# Substitutions in a nanobody against a Leptonema DUF6883 domain-containing protein

Target, the DUF6883 domain-containing protein from Leptonema: MNSPAKLPYGDRARIDDSKITDYLLSLSHPVGSGKARFFLALGYDTESLKASLLSLAIAGEVVHHEVSPYGEKYVVDGTIVSPRSKEAYIRTVWIIDRGEKWPRLVTAHPQEAK

Starting nanobody binder, numbered sequentially along the chain: QVQLQESGGGLVQAGGSLRLSCAASGNTSGIYNMGWYRQAPGKEREFVASILVIGYTDYADSVKGRFTISRDNAKNTVYLQMNSLKPEDTAVYYCAVVKLNRPRGREPYYYWGQGTQVTVSS

Computed backbone of the complex, before any changes:
């Protein structure tokens, strides 16, 4: 199945605040602390990281799409320009749950460019 | 592929105001942010303000509280309202757009306007 060019309903994408505060920017999170160090080094805080990820959901393109009984997973890779004007190539994973329309963020992390 | 047209520069006395505009045309799909940079003679170009496609704004410390960036999505136009202008704001102001690449090209595209002169006299 061909991937769509854009995240479906990317302009309506959602990010739970706890995904940012308790995971992606949490230095004490057992799995996410490396991601937190990465985003904090770029100068992100809660609001600016959420804004960059939501903007990537709109502006970026889908690189992988996976369908399951529980919903549809979309991977959106792209370069963001951080508050400190540093470029970073990141991978974001979004899901549209079965019966829902709006994508929600699953995770985000640095990705090496090929 | 994206063309930028700036306007609104000019000569103004210290304490005055100006509003800069930058209209983007051409292939505007994938715009991640729009913003303003400035360059004074003999100085390096410096960041002034930016606005993400979702509306989140960021400012250089030197202009916070005096400058306001905004955008009109229907017109693909970004604005910079500059109040309480100082002689040190004198520079050529450049509109900039960052557009994300297609999946195979991972580098963002940067597009720059031609610049508009702002001169603040004391």
């Amino acid at each position: 199945m061909n991937s769509p060019a854009k995240l479906p309903y990317g302009d309506r994408a959602r990010i739970d605040d706890s995904k940012i505060t308790d995971y992606l920017l949490s230095l004490s999170h057992p799995v996410g602390s490396g991601k937190a160090r990465f985003f904090l080094a770029l100068g992100y805080d809660t609001e600016s990281l959420k804004a960059s990820l939501l903007s990537l959901a709109i502006a970026g393109e889908v690189v992988h799409h996976e369908v399951s009984p529980y919903g549809e997973k979309y991977v959106v890779d792209g370069t963001i320009v951080s508050p400190r004007s540093k470029e970073a190539y990141i991978r974001t994973v979004w899901i549209i749950d079965r019966g829902e329309k709006w994508p929600r963020l699953v995770t985000a992390h640095p990705q090496e460019a090929k | 592929q994206v063309q930028l047209q700036e306007s609104g520069g000019g000569l103004v006395q210290a304490g005055g105001s100006l509003r800069l505009s930058c209209a983007a045309s051409g292939n505007t799909s994938g715009i991640y942010n729009m913003g303003w940079y400035r360059q004074a003679p003999g100085k390096e170009r410096e960041f002034v303000a930016s606005i993400l496609v979702i509306g989140y704004t960021d400012y250089a410390d030197s202009v916070k509280g005096r400058f306001t960036i905004s955008r009109d999505n229907a017109k693909n136009t970004v604005y910079l309202q500059m109040n309480s202008l100082k002689p040190e704001d004198t520079a050529v102001y450049y509109c900039a757009v960052v557009k994300l690449n297609r999946p195979r090209g991972r580098e963002p595209y940067y597009y720059w306007g031609q610049g508009t002169q702002v001169t603040v006299s004391s």

All structures and binding outcomes here were predicted by computation, and none was measured.

## Round 1: Y56H

Y56H was predicted to reduce target engagement sharply relative to the starting design, the first incumbent. The binder's Tyr56, in CDR2, had packed against the target's helical Glu47, Ser48 and Ala51. Histidine gave no reliable pose, perhaps because its smaller, more polar ring covered this patch poorly.

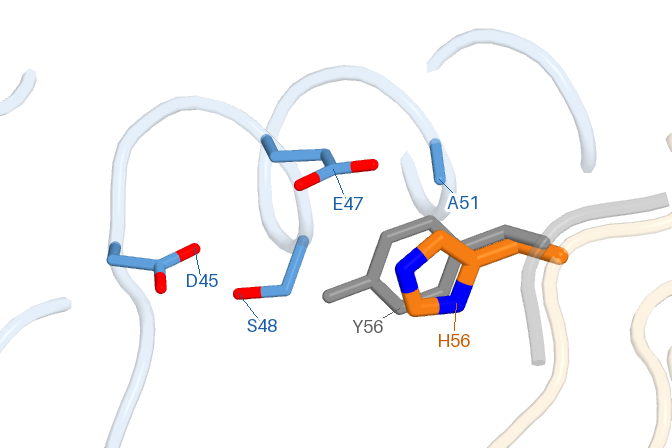
Y56H beside target Glu47, Ser48 and Ala51, with the old side chain gray, the new one orange and target residues blue. The close-ups each come from a single predicted structure, whose polar contacts are dashed; a bond that most other predictions lack is treated as absent in the text.

## Round 2: N101Y

In silico, N101Y greatly lowered affinity. Asn101 in the binder's CDR3 had only grazed target Glu61, yet the tyrosine variant could not be placed with confidence. So slight a contact did not explain the result.

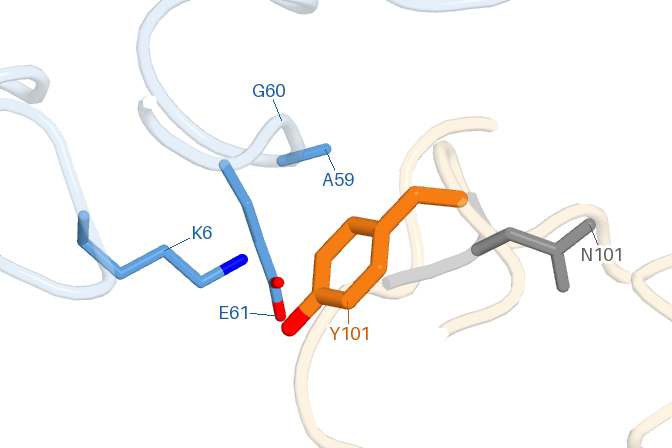
N101Y, overlaid on the earlier pose, near target Ala59, Gly60 and Glu61.

## Round 3: L52M and Y56I

Carrying L52M and Y56I, the binder was severely impaired in predicted binding. Its CDR2 residues Leu52 and Tyr56 had met at target Ala51, with Leu52 also covering Ser55. No dependable pose remained. Losing the tyrosine ring may have mattered again, but methionine's effect could not be separated.

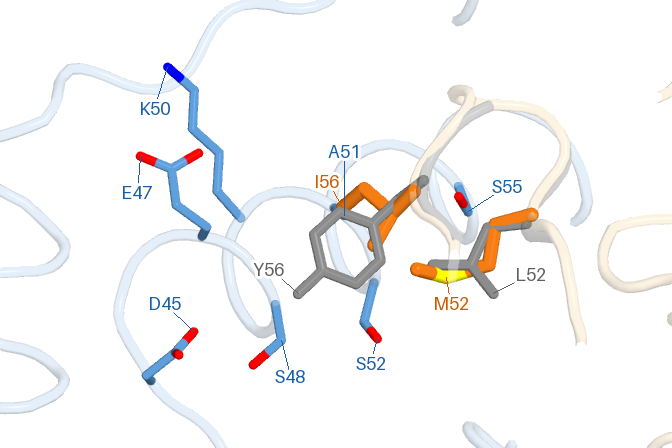
Y56I and L52M, overlaid on the earlier pose, near target Glu47, Ser48, Ala51 and Ser55.

## Round 4: V98G

The modelled effect of V98G on engagement was a steep decline. Binder Val98 in CDR3 had made only marginal contact with target Val81, but glycine left the placement uncertain. The valine may have supported the loop itself.

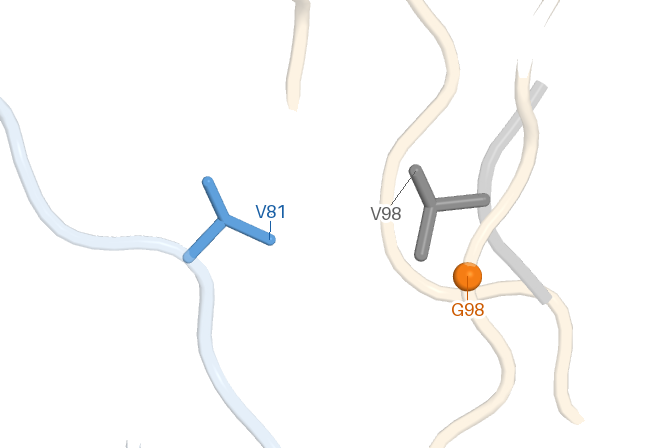
V98G near target Val81.

## Round 5: Y32R

By computation, Y32R cut affinity drastically. Tyr32 in the binder's CDR1 had hydrogen-bonded to target Ser52 and packed against Ser55, Ala59 and Ile80. Arginine yielded no convincing complex, plausibly because a flexible, charged chain could not replace a ring against this uncharged surface.

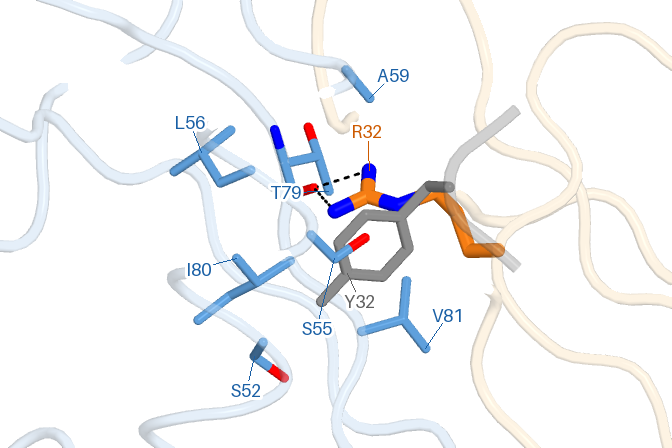
Y32R among target Ser52, Ser55, Ala59 and Ile80.

## Round 6: V53T and R106D

With V53T and R106D, predicted binding was far weaker and the pose unresolved. Binder Val53 in CDR2 had rested on target Ser55 and Ile58. Arg106 in CDR3 had packed against target Ala113 and hydrogen-bonded through its own backbone to Thr79. Either the added polarity or the charge reversal could have been responsible.

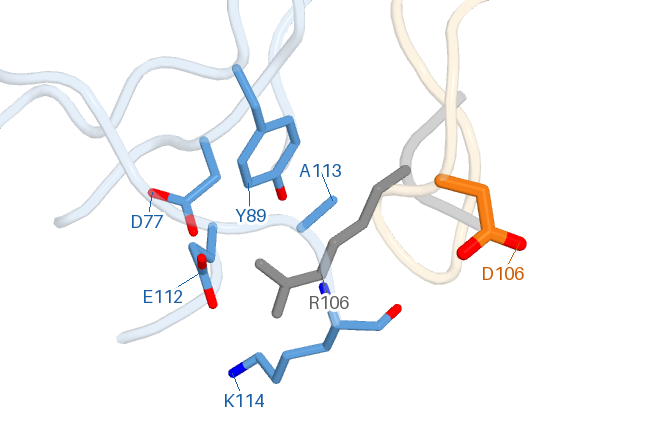
R106D near target Asp77, Tyr89 and Ala113.

## Round 7: P108A

P108A improved predicted engagement, and this variant became the incumbent. Pro108 in the binder's CDR3 had packed against target Thr79 and Glu87, whereas alanine only brushed these and Val81. Nearby, the backbones of binder Arg104 and Gly105 gained hydrogen bonds to target Tyr89 and Thr79, respectively, although binder Tyr110 lost its bond to Glu87. Removing proline's constraint probably let the loop settle against the target's strands.

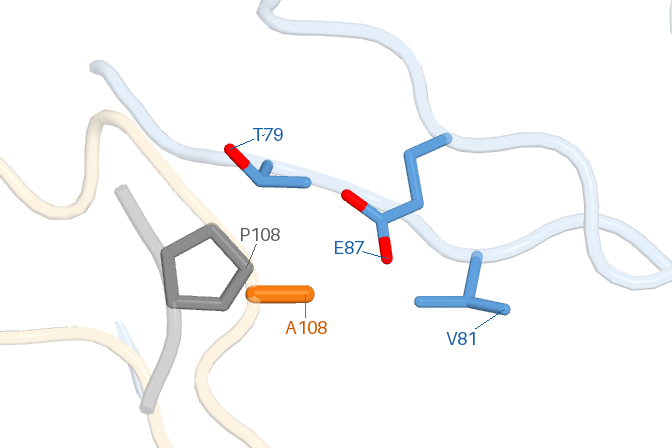
P108A beside target Thr79, Val81 and Glu87.

## Round 8: I54D and L100I

In silico, I54D with L100I lowered affinity steeply, leaving no trustworthy pose. Binder Ile54 in CDR2 had lain on target Ala51, Leu54 and Ser55, and Leu100 in CDR3 on Ala59 and Thr79. Burying aspartate on that largely nonpolar helix face seemed costly, though isoleucine's different branching could also have contributed.

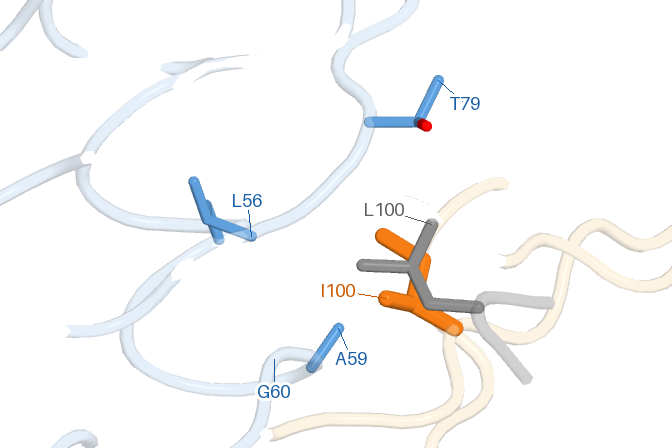
L100I, overlaid on the earlier pose, near target Ala59 and Thr79.

## Round 9: Y56A

Carrying Y56A, the binder was impaired in predicted binding. Alanine kept only a faint contact with target Ala51, giving up the tyrosine's packing on Glu47 and Ser48. This supported a role for the broad ring, although the contacts did not explain why alanine retained a pose when histidine had not.

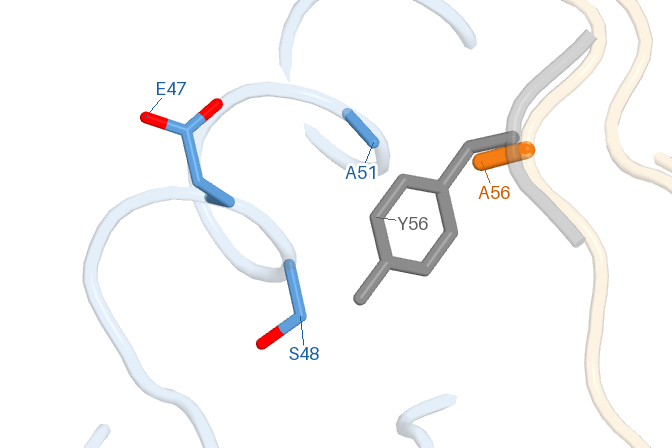
Y56A beside target Glu47, Ser48 and Ala51.

## Round 10: Y32D and R102Y

Together, Y32D and R102Y were predicted to reduce engagement severely. In the incumbent, binder Tyr32 had hydrogen-bonded to target Ser52 and the Val81 backbone while packing on Ser55, Ile80 and Val81. Arg102 in CDR3 had leaned on target Glu61. No credible pose emerged, consistent with a need for Tyr32, though neither substitution was isolated.

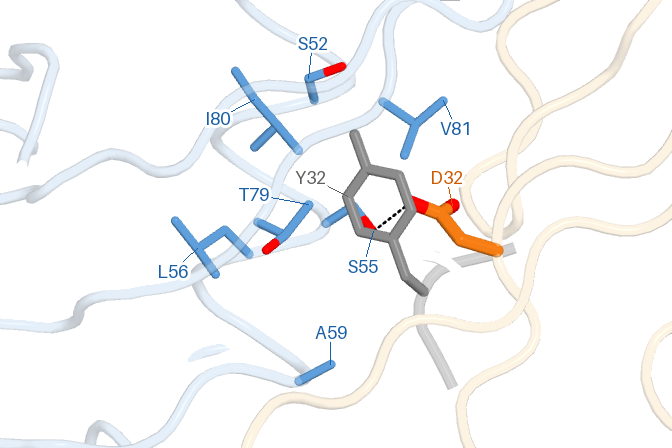
Y32D among target Ser52, Ser55, Ile80 and Val81.

## Round 11: G30S and I54V

G30S with I54V raised computed affinity, and both were carried forward. Gly30 in the binder's CDR1 had scarcely reached target Lys6 and Ala59, while serine hydrogen-bonded to Lys6. Binder Val54 preserved isoleucine's packing on Ala51, Leu54 and Ser55. The gain came despite losses elsewhere, including the backbone-to-backbone bond between binder Gly105 and target Thr79. The serine bond was a plausible cause, but credit belonged to the pair.

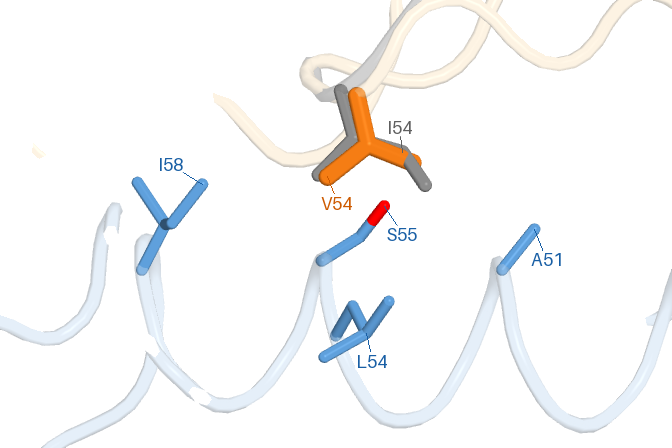
I54V against target Ala51, Leu54 and Ser55.

## Round 12: L100T and A108T

Bearing L100T and A108T, the binder fell far below the incumbent in predicted binding. Both CDR3 residues had packed on target Thr79, and Leu100 also on Ala59. The variant had no well-defined pose, possibly because the short, branched threonines fitted poorly around that strand.

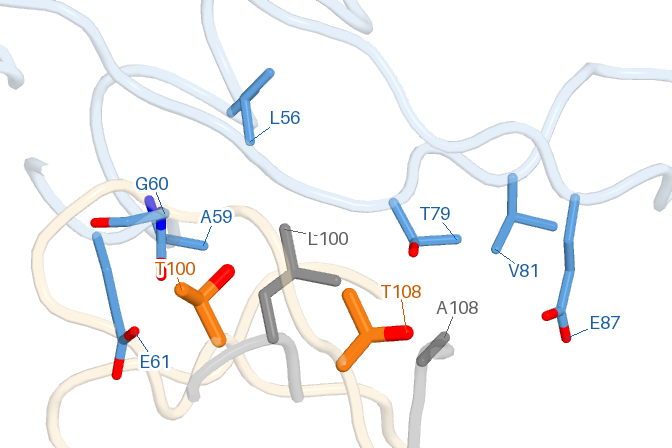
L100T and A108T, overlaid on the earlier pose, near target Ala59, Thr79 and Glu87.

## Round 13: D58G and Y110I

The predicted effect of D58G and Y110I on engagement was a large reduction. Binder Asp58 in CDR2 had packed on target Pro83, and Tyr110 in CDR3 had skimmed Val81 and Glu87. Neither replacement held a persistent contact. Binder Arg106 lost its backbone bond to Thr79, and new packing by Tyr32 on target Leu56 and Ala59 evidently did not compensate.

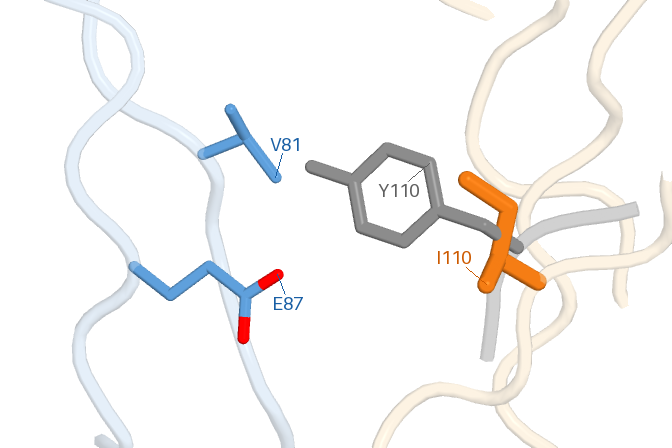
Y110I near target Val81 and Glu87.

## Round 14: S30Q

In silico, S30Q lowered affinity. Glutamine packed on target Lys6 and Ala59 and hydrogen-bonded to the backbone of Ala59 and Gly60, but serine's bond to Lys6 disappeared. The extra contacts did not help, suggesting that a short polar side chain suited this spot better.

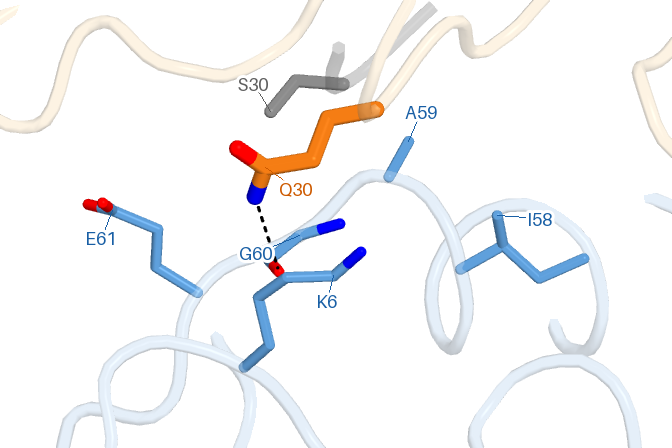
S30Q beside target Lys6, Ala59 and Gly60.

## Round 15: V53P and R102Y

With V53P and R102Y, the binder was markedly impaired in modelled binding. Proline gave up valine's packing on target Ile58 and hardly reached Ser55. Tyr102 packed on target Leu56, Ala59, Gly60 and Gly78, whereas arginine had by then only brushed Glu61. The pose shifted: binder Asn33 and Tyr37 gained hydrogen bonds, but Ser30 lost Lys6, and Tyr32 lost its Ile80 packing and Val81 backbone bond. The new contacts apparently came at the expense of more useful ones.

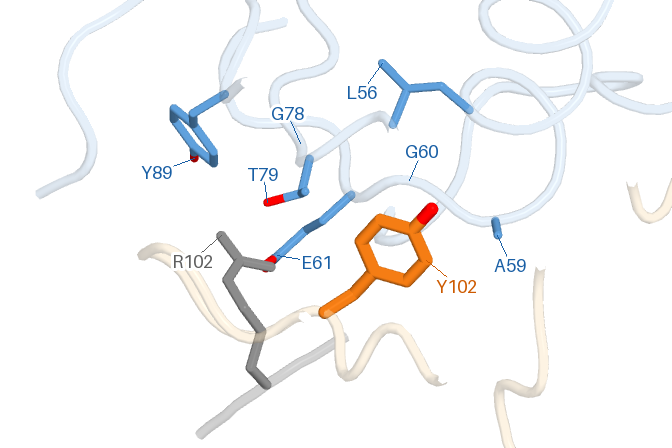
R102Y near target Leu56, Ala59, Gly60 and Gly78.

## Round 16: Y110N

Y110N was predicted to diminish engagement greatly. Binder Tyr110 had touched target Val81 and Glu87 only lightly, and asparagine just grazed Glu87. Binder Tyr32 gained packing on Leu56 but lost its bond to the Val81 backbone. Tyr110 may therefore have helped position the loops, since its direct contacts hardly explained the loss.

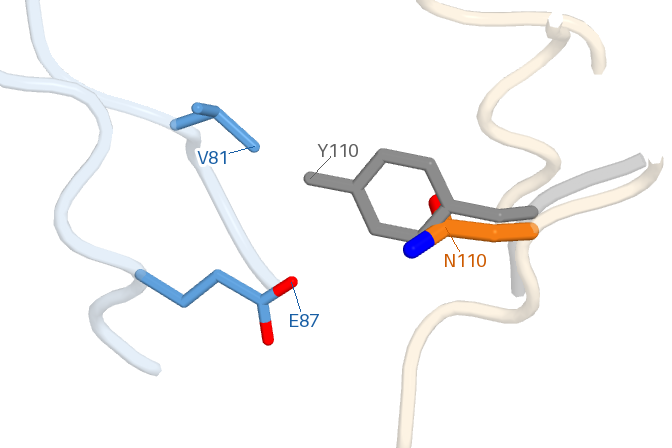
Y110N near target Val81 and Glu87.

## Round 17: L100Q and E107H

By computation, L100Q with E107H raised affinity, giving a new incumbent. Binder Gln100 kept leucine's packing on target Ala59 and Thr79, extended it to Leu56, Gly60 and Gly78, and hydrogen-bonded to the Thr79 backbone. His107 in CDR3, like the glutamate before it, only skirted Thr79 and Glu87. Glutamine's reach and amide offered the more visible explanation, but removing a negative charge near target Glu87 might also have helped.

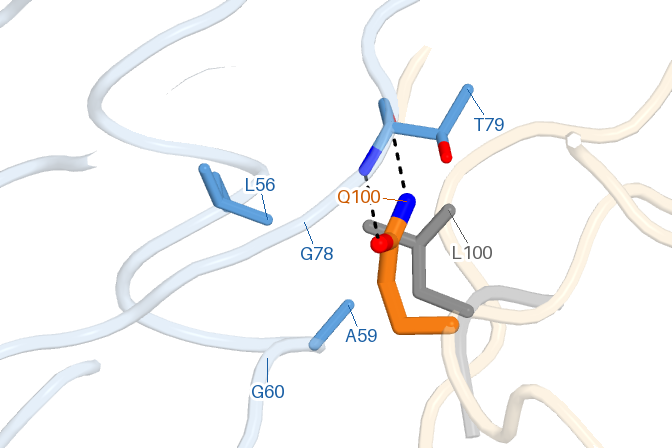
L100Q among target Leu56, Ala59, Gly60, Gly78 and Thr79.

## The final design

The best design overall carried G30S, I54V, L100Q, E107H and P108A. It had a confidently modelled interface and far better predicted binding than the start.

Final sequence: QVQLQESGGGLVQAGGSLRLSCAASGNTSSIYNMGWYRQAPGKEREFVASILVVGYTDYADSVKGRFTISRDNAKNTVYLQMNSLKPEDTAVYYCAVVKQNRPRGRHAYYYWGQGTQVTVSS

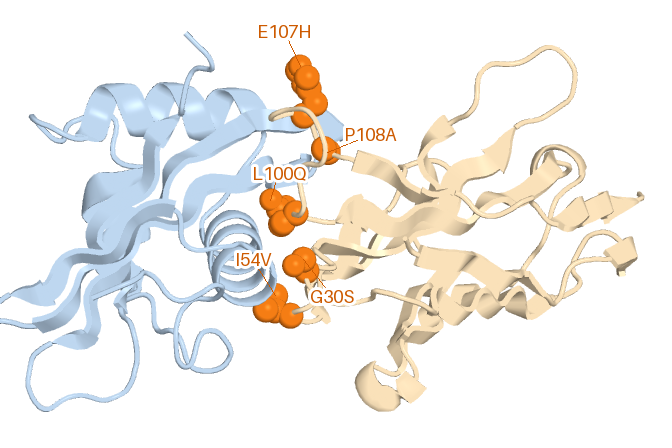
The final complex, with the target pale blue, the binder pale orange and side chains that differ from the start as orange spheres.

## What the predictions favored

Along the target helix spanning Glu47 to Ala59, the predictions favored tyrosines at binder positions 32 and 56. Tyr32 linked Ser52 to the Ile80 and Val81 strand, and Tyr56 covered Glu47, Ser48 and Ala51. Aliphatic side chains at binder positions 52 to 54 completed this face, and a short polar serine at 30 reached target Lys6.

Near target Thr79 and Glu87, the favored CDR3 combined a long, neutral, polar glutamine at 100, introduced with His107, and a small alanine at 108. In the final model, the backbones of binder Arg106 and Ala108 hydrogen-bonded to Thr79 and Glu87, respectively, and Tyr110 again bonded to Glu87.

The predictions argued against replacing binder Tyr32, Tyr56 or Tyr110, and against glycine at 98, tyrosine at 101 or glutamine at 30. Evidence against polar or charged residues at 53 and 54, branched ones at 100, aspartate at 106 and tyrosine at 102 came only from paired substitutions and was less certain.